Side-chain substitutions in a minibinder against a DegP-like PDZ domain

The target was the PDZ domain of the probable periplasmic serine endoprotease DegP-like from Rickettsia conorii.

Target sequence: NLSITKNNITFGNLTEELRQKYTIPQDKMGIVITNIDEEESSFKIGDLITNINQKSIDDISKLEELYENAKKSDKKNILLLIERG

Starting binder sequence: QIQLNLTKEQARRVFERYGKELGIDDLDIGEDGDIIIFAFVKTGKSITQEHIDKVYKYLEEEENQ

A model of the two together, with the target as the first chain:
């Protein structure tokens, strides 16, 4: 699992355990939010992130790369596409 | 790859104008330092490549205004 401490949001690669826990079918790809340590958050545990910045994502290492790139760039957006439920 | 540089208001306008067409139920906005995180949420339906392409087309158009 990868935790982004500044967002207090924990992401995980889809394992069979997490697919069962959050009812994520085998044909779905992405990374899943496994924990949120904020009192008020618009994100939800179990959210499936399928794309970040127009790229399909299936490994938290790609999120780390994109996040570090955003820190270095004048363009400070990270866009997530999320399937909920 | 397209690196976006949207304001919060620009992202809200795209959601308001095109969210229903795209089947997007919510726009969630988070911050981490100077990084703005936009989450376009589709509830109960799959995100297809067609929808991804349209989301980015509309966001690019909004950024260029």
């Amino acid at each position: 699992n990868l935790s982004i401490t500044k967002n207090n949001i924990t992401f995980g690669n889809l394992t069979e355990e997490l697919r069962q826990k959050y009812t994520i079918p085998q044909d779905k790809m992405g990374i899943v939010i496994t924990n949120i340590d904020e009192e008020e958050s618009s994100f939800k545990i179990g959210d499936l992130i399928t794309n970040i910045n127009q790229k399909s994502i299936d490994d938290i290492s790609k999120l780390e790369e994109l996040y570090e790139n955003a820190k270095k760039s004048d363009k400070k957006n990270i866009l997530l596409l999320i399937e909920r439920g | 790859q397209i690196q976006l540089n949207l304001t919060k208001e620009q992202a809200r306008r795209v959601f308001e104008r095109y969210g229903k067409e795209l089947g997007i139920d919510d726009l969630d906005i988070g911050e981490d330092g100077d990084i703005i995180i936009f989450a376009f949420v589709k509830t109960g339906k799959s995100i297809t490549q067609e929808h991804i392409d349209k989301v980015y087309k509309y966001l690019e158009e909004e950024e260029n205004q």

Nothing here rests on binding measurements; every structure and outcome was predicted.

1. The first candidate changed leucine 6 to lysine in a binder loop, where the leucine's backbone had formed a hydrogen bond with target Asn77. Predicted affinity was lower, and the starting design remained the baseline. Lys6 found no steady partner, binder Gln3 no longer rested against target Lys75, and the salt bridge from binder Asp34 to target Lys76 was lost. A positive charge may have unsettled the loop beside this lysine-rich stretch of the target.

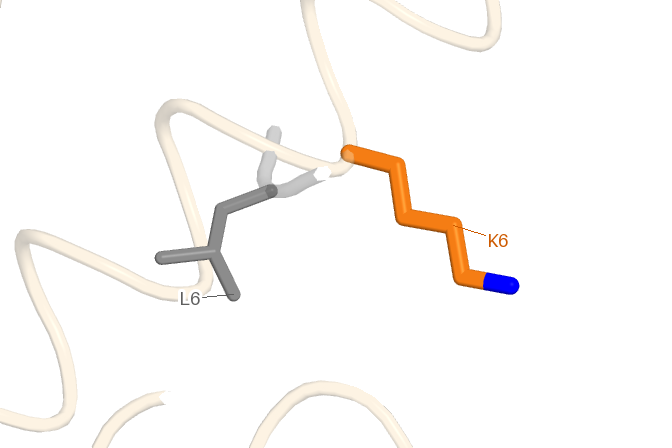
Leucine 6 to lysine, with the old binder laid onto the new pose, the old side chain gray and the new one orange; target residues, blue in other close-ups, were too distant to draw. The close-ups each come from a single predicted structure, whose polar contacts are dashed; the discussion ignores those that don't recur across predictions.

2. Two substitutions came together in the binder's second strand: isoleucine 35 to glutamate and phenylalanine 38 to valine. Ile35 had nestled among target Tyr67, Ala70, Lys71 and Ile78, while Phe38 had covered target Asn77 and Leu79 and paired its backbone with Ile78 and Leu80. The candidate scored far below the baseline and was dropped. Glu35 touched only target Lys71 and Lys76, and Val38 kept the backbone pairing and Leu79 but lost Asn77. Placing a charge at a largely nonpolar site was probably costly, although the smaller side chain at 38 may have shared the blame.

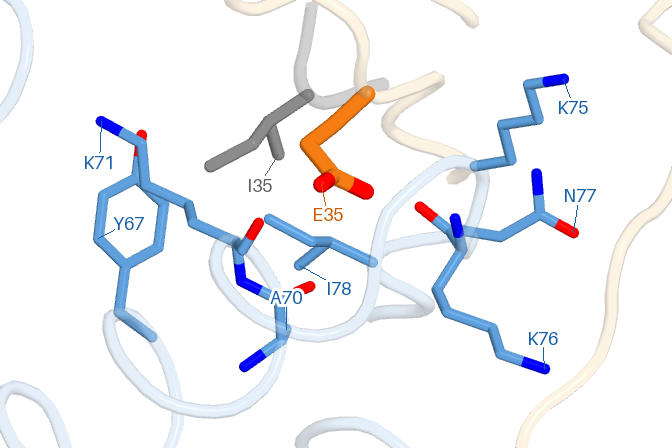
Isoleucine 35 to glutamate, with target residues including Tyr67, Ala70, Lys71, Lys76 and Ile78.

3. Changing leucine 4 to aspartate altered a binder loop residue that had only grazed target Lys75 and Asn77. Predicted affinity was essentially unchanged, so the leucine stayed. Asp4 formed a salt bridge with target Lys75, but the one between binder Asp34 and target Lys76 disappeared, along with packing by binder Gln1 and Gln3. The gain and losses may simply have cancelled.

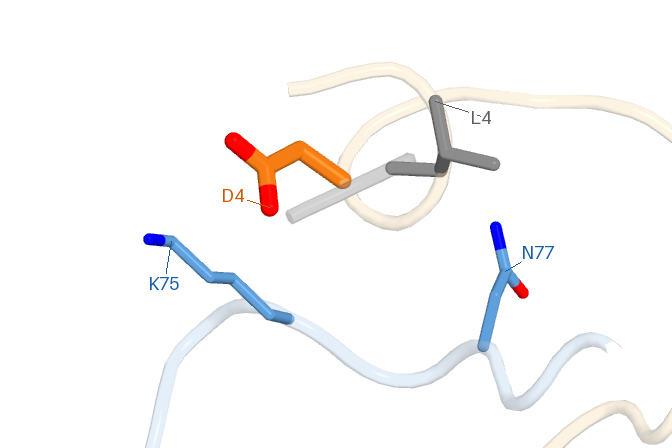
Leucine 4 to aspartate, beside target Lys75 and Asn77.

4. In the same loop, the next substitution was glutamine 3 to glutamate. The glutamine had lain against target Lys75 and shared hydrogen bonds with it. This candidate scored about level with the baseline and was not kept. Glu3 still touched the lysine but formed neither those hydrogen bonds nor a steady salt bridge. The bonds probably contributed little, as is common where water competes for exposed polar groups.

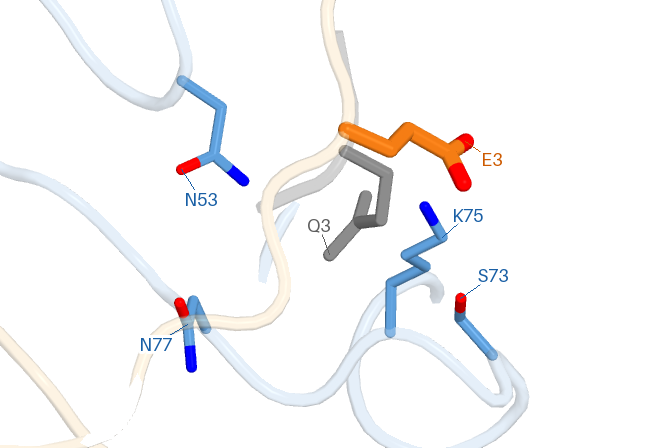
Glutamine 3 to glutamate, with target Asn53, Ser73, Lys75 and Asn77.

5. In the binder's first strand, glycine 30 to alanine added a methyl group where there had been no steady contact with the target. Predicted affinity was higher, and this candidate became the baseline. Ala30 met target Phe43, as did binder Asp28. Elsewhere, binder Ile52 gained contact with target Gln54, while binder Ile35 lost target Ile78. The methyl group likely filled a small gap beside the aromatic ring, and replacing a flexible glycine may also have steadied the strand.

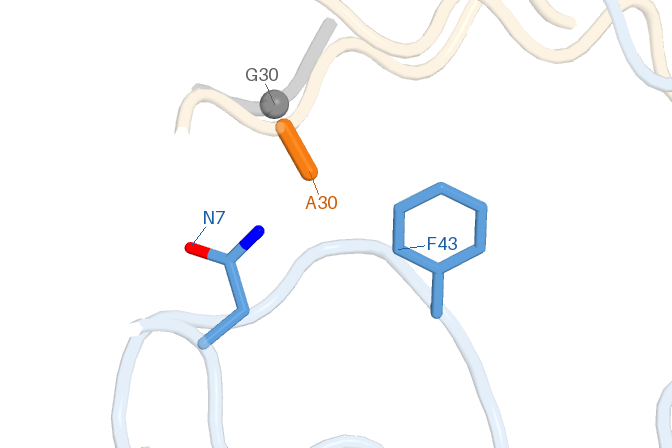
Glycine 30 to alanine, with target Asn7 and Phe43.

6. This candidate combined glutamine 3 to serine with valine 41 to aspartate. Gln3 had leaned on target Lys75, and Val41, in the binder's second strand, had sat against target Ile82 and Arg84. Predicted affinity was much lower, and neither substitution was retained. Ser3 had no lasting contact, while Asp41 formed a salt bridge with Arg84 but gave up Ile82. The ion pair plausibly failed to repay the lost hydrophobic contact, and aspartate is also a poor strand former, though its effect was not separated from the serine's.

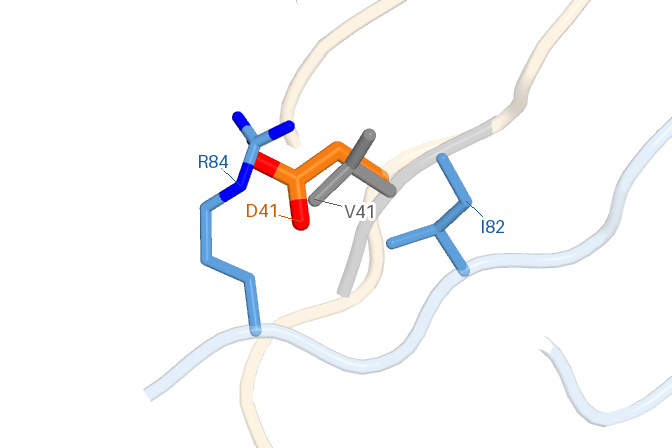
Valine 41 to aspartate, beside target Ile82 and Arg84.

7. Next came isoleucine 47 to phenylalanine, in a binder loop, with valine 55 to leucine, in its second helix. Ile47 had contacted target Leu81, Ile82 and Glu83, whereas Val55 had only brushed target Leu79 and Leu81. The pair scored above the baseline, and both were carried forward. Phe47 lay over Leu81 and Glu83 and kept its backbone hydrogen bond to Glu83, while Leu55 hardly reached Leu81. Binder Ser46 gained a hydrogen bond to target Glu83, although binder Ile52 lost some packing. The ring may have seated the loop better, or leucine may have stabilized the helix; the contacts did not settle which mattered.

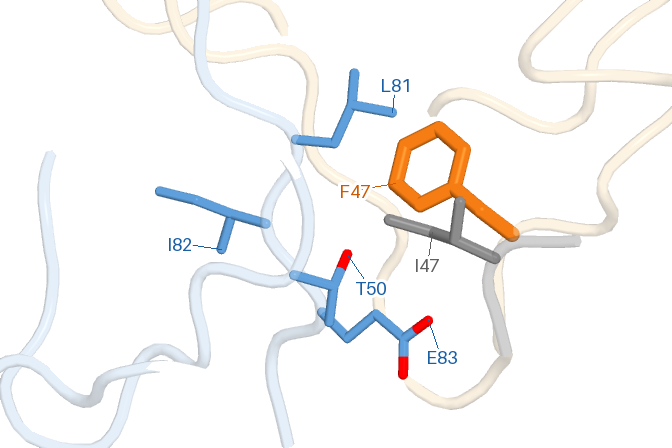
Isoleucine 47 to phenylalanine, with target Thr50, Leu81, Ile82 and Glu83.

8. Valine 41 to isoleucine slightly enlarged the binder side chain that lay against target Ile82 and Arg84. Predicted affinity held about steady, and the baseline kept its valine. Ile41 preserved both contacts, while binder Phe40 gained target Leu81 and binder Asp28 lost target Phe43. Valine and isoleucine are both nonpolar and beta-branched, which suits a strand and probably made them interchangeable here.

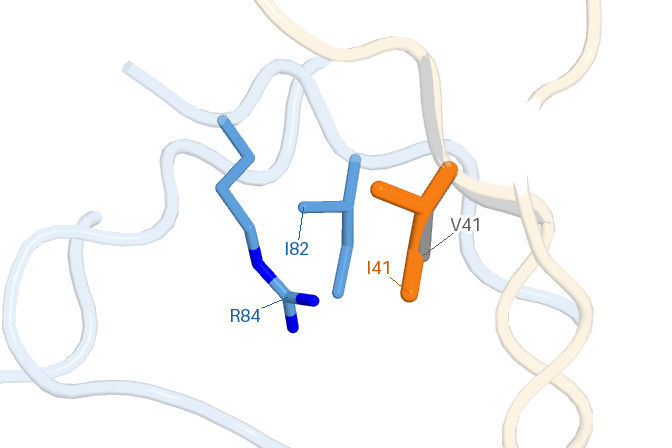
Valine 41 to isoleucine, beside target Ile82 and Arg84.

9. Farther along that binder strand, threonine 43 to tyrosine replaced a residue that had only skimmed target Arg84. The candidate scored on a par with the baseline and was set aside. Tyr43 settled against Arg84, and binder Tyr56 gained a hydrogen bond to the backbone of target Asn53, but binder Phe47 lost its backbone bond to target Glu83. The added contact apparently brought no net benefit.

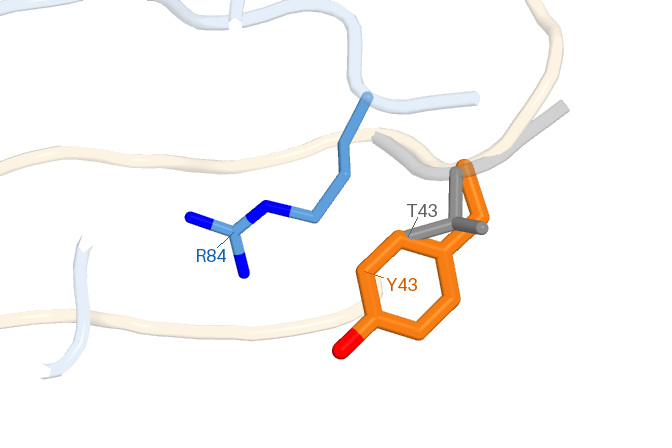
Threonine 43 to tyrosine, beside target Arg84.

10. Two binder loops were altered at once, by leucine 4 to asparagine and aspartate 34 to tryptophan. Leu4 had made only glancing contact with target Asn77, while Asp34 had held target Lys76 in a salt bridge. Predicted affinity was far lower, leaving the baseline in place. The binder shifted on the target, with Trp34 against target Ile4, Tyr67, Ile78 and Leu80, and Asn4 hydrogen-bonded to target Asn53, Lys76 and Asn77. Meanwhile, binder Asp28 came away from target Ser42 and Phe43. Accommodating the bulky indole may have pulled the interface out of its better arrangement, although neither substitution was tested alone.

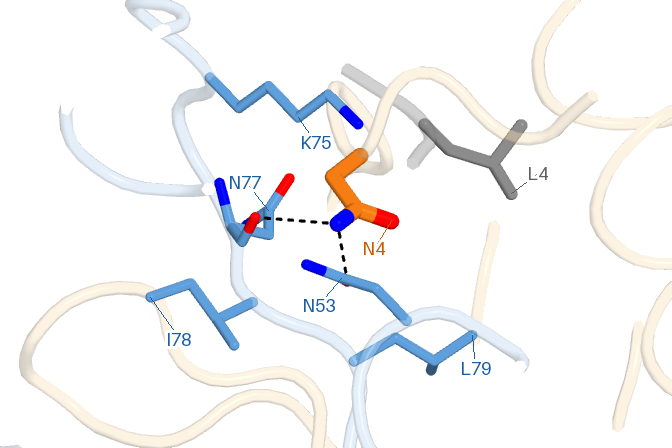
Leucine 4 to asparagine, with target Asn53, Lys75, Asn77, Ile78 and Leu79.

11. Aspartate 32 to arginine was paired with valine 41 to tryptophan. Asp32, in the binder's first strand, had touched target Thr5 and hydrogen-bonded to Tyr67, and Val41 had rested on target Ile82 and Arg84. This candidate scored below the baseline and was discarded. Arg32 kept the bond to Tyr67, and Trp41 extended its reach to target Ser42, Phe43 and Asp47. However, binder Asp28 and Ala30 both lost target Phe43, and the salt bridge from Asp28 to target Arg84 broke. The tryptophan may have crowded the first strand away from Phe43, though the charge reversal at 32 could also have contributed.

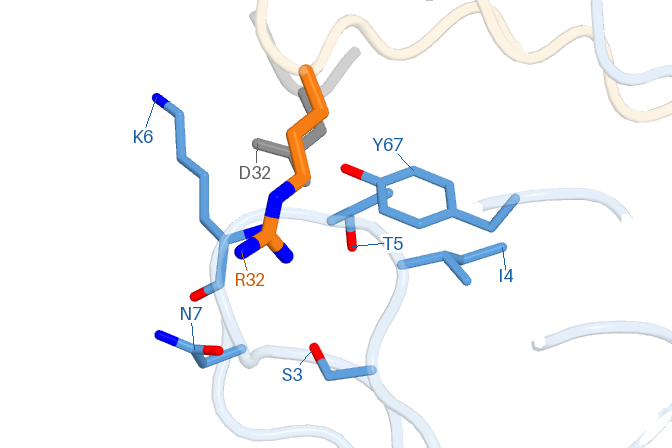
Aspartate 32 to arginine, with target Ser3 through Asn7 and Tyr67.

12. Isoleucine 29 to valine shortened a residue of the binder's first strand that had scarcely met target Ser42 and Phe43. There was no appreciable change in predicted affinity, and the isoleucine was retained. Val29 was just as marginal to the interface, which suggested that the missing methyl group had done little for binding.

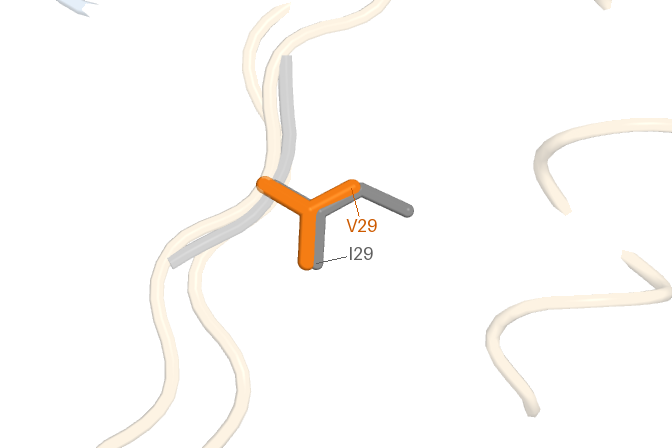
Isoleucine 29 to valine, with no target residue near enough to draw.

13. The next candidate changed aspartate 32 to histidine and phenylalanine 38 to tyrosine. Asp32 had contacted target Thr5 and Tyr67, and the Phe38 ring had lain across target Asn77 and Leu79. It scored about the same as the baseline, so neither substitution was adopted. His32 traded the old partners for a hydrogen bond to target Asn7, while Tyr38 reproduced the phenylalanine's packing and backbone pairing. Unless opposing effects cancelled, position 32 did not require an acid, and position 38 accepted either ring.

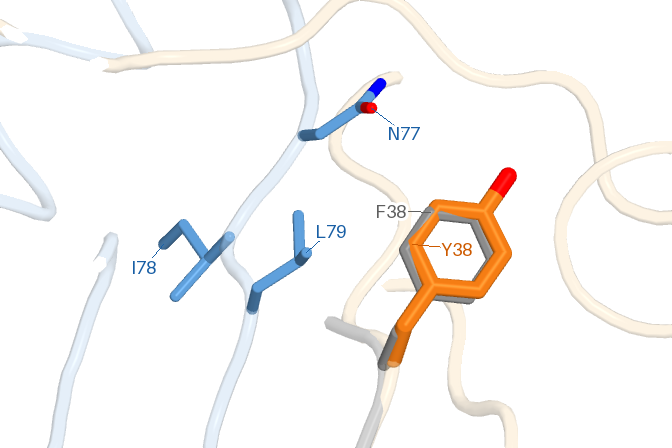
Phenylalanine 38 to tyrosine, with target Asn77, Ile78 and Leu79.

14. Valine 41 to histidine and lysine 42 to arginine altered neighbors in the binder's second strand. Both had engaged target Ile82 and Arg84, the valine by packing and the lysine through backbone hydrogen bonds. Predicted affinity came out lower, and the baseline stood. Those contacts survived, and His41 added a hydrogen bond to Arg84. Binder Phe40 lost target Leu79, but other contacts formed, so the pattern gave no clear explanation. One possibility was that a polar ring suited this strand position less well than valine.

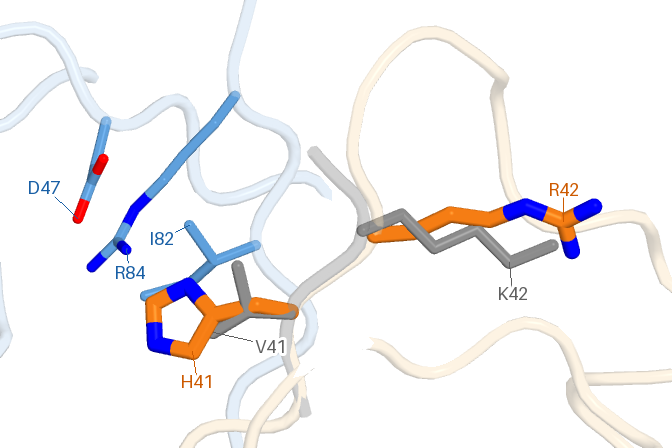
Valine 41 to histidine and lysine 42 to arginine, with target Asp47, Ile82 and Arg84.

15. Leucine 4 to methionine came with aspartate 28 to alanine. Binder Leu4 had only brushed target Asn77, while Asp28, in the first strand, had touched target Ser42 and Phe43 and formed a salt bridge with Arg84. The candidate scored above the baseline and replaced it. Met4 reached target Leu79 and paired its backbone with Lys76 and Asn77, and binder Asn5 gained hydrogen bonds to the backbone of target Asp74 and Lys76. Binder Phe40 and Leu59 lost contact with target Leu79. Ala28 kept Ser42 and Phe43 without the salt bridge. A better-anchored N-terminal loop, a less polar neighbor for Phe43, or both could have accounted for the gain.

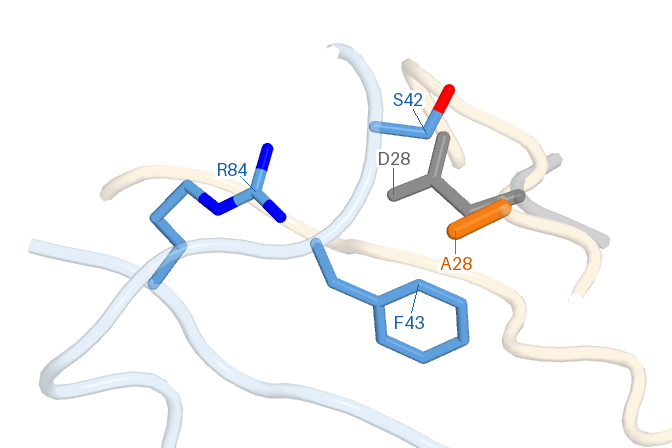
Aspartate 28 to alanine, with target Ser42, Phe43 and Arg84.

16. In the binder's second helix, leucine 55 to isoleucine reshaped a side chain at the fringe of target Leu81. Predicted affinity was much the same, and the leucine stayed. Ile55 and binder Phe40 both made contact with Leu81, and binder Phe47 reached target Ile82. Any benefit from this packing may have been offset by isoleucine's weaker preference for helices.

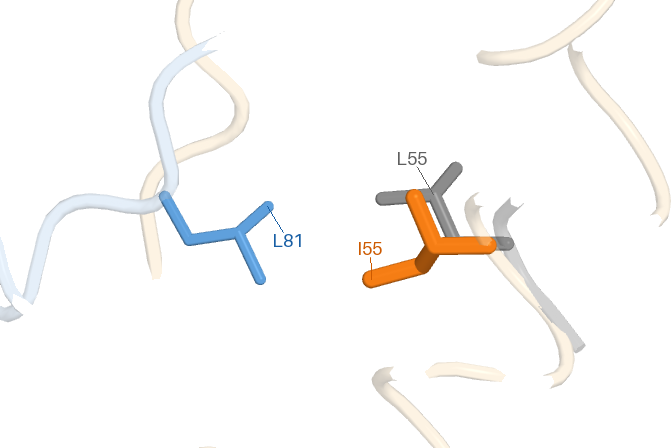
Leucine 55 to isoleucine, beside target Leu81.

The best design overall was candidate 15, which carried leucine 4 to methionine, aspartate 28 to alanine, glycine 30 to alanine, isoleucine 47 to phenylalanine and valine 55 to leucine. Its predicted affinity was far higher than that of the starting design, and its interface was modelled with confidence.

Final binder sequence: QIQMNLTKEQARRVFERYGKELGIDDLAIAEDGDIIIFAFVKTGKSFTQEHIDKLYKYLEEEENQ

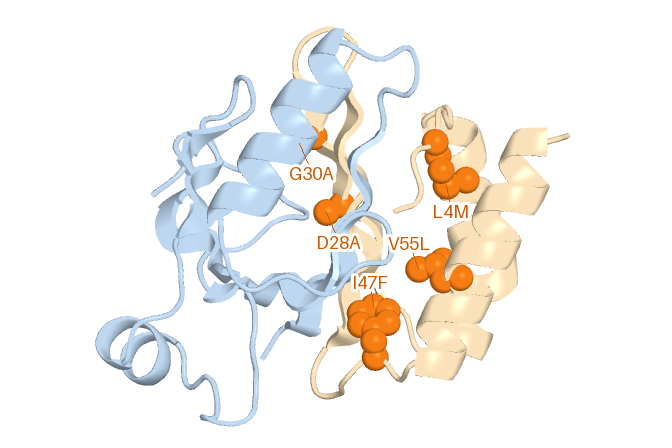
The whole final complex, with the target pale blue, the binder pale orange and the side chains that differ from the start as orange spheres.

Taken together, the predictions favored a binder that paired a strand with the target's Lys76 to Arg84 segment, through the backbones of binder residues 36, 38, 40 and 42 and the following Gly44. The side chains along this strand were mostly nonpolar. Binder Ile35 fitted against the target helix at Tyr67 and Ala70, Ile37 and Ala39 met target Leu80, and an aromatic ring at 38 covered target Asn77 and Leu79. At binder position 41, valine or isoleucine suited target Ile82 and Arg84.

Around that strand, the predictions favored small nonpolar residues facing target Phe43. Binder Ala30 was the only gain traced to a single substitution, and Ala28 was consistent with the same preference. Methionine at binder position 4 near target Leu79, phenylalanine at 47 over target Leu81 and Glu83, and leucine at 55 were also favored, each as part of a pair.

The choices to avoid, by these predictions, were lysine at binder position 6 and, with the caution that each came with a second substitution, glutamate at 35, valine at 38, tryptophan at 34, and aspartate, histidine or tryptophan at 41. New salt bridges and extra bulk did not reliably raise predicted affinity. The favored designs adjusted nonpolar side chains around the paired strand and left the strand itself intact.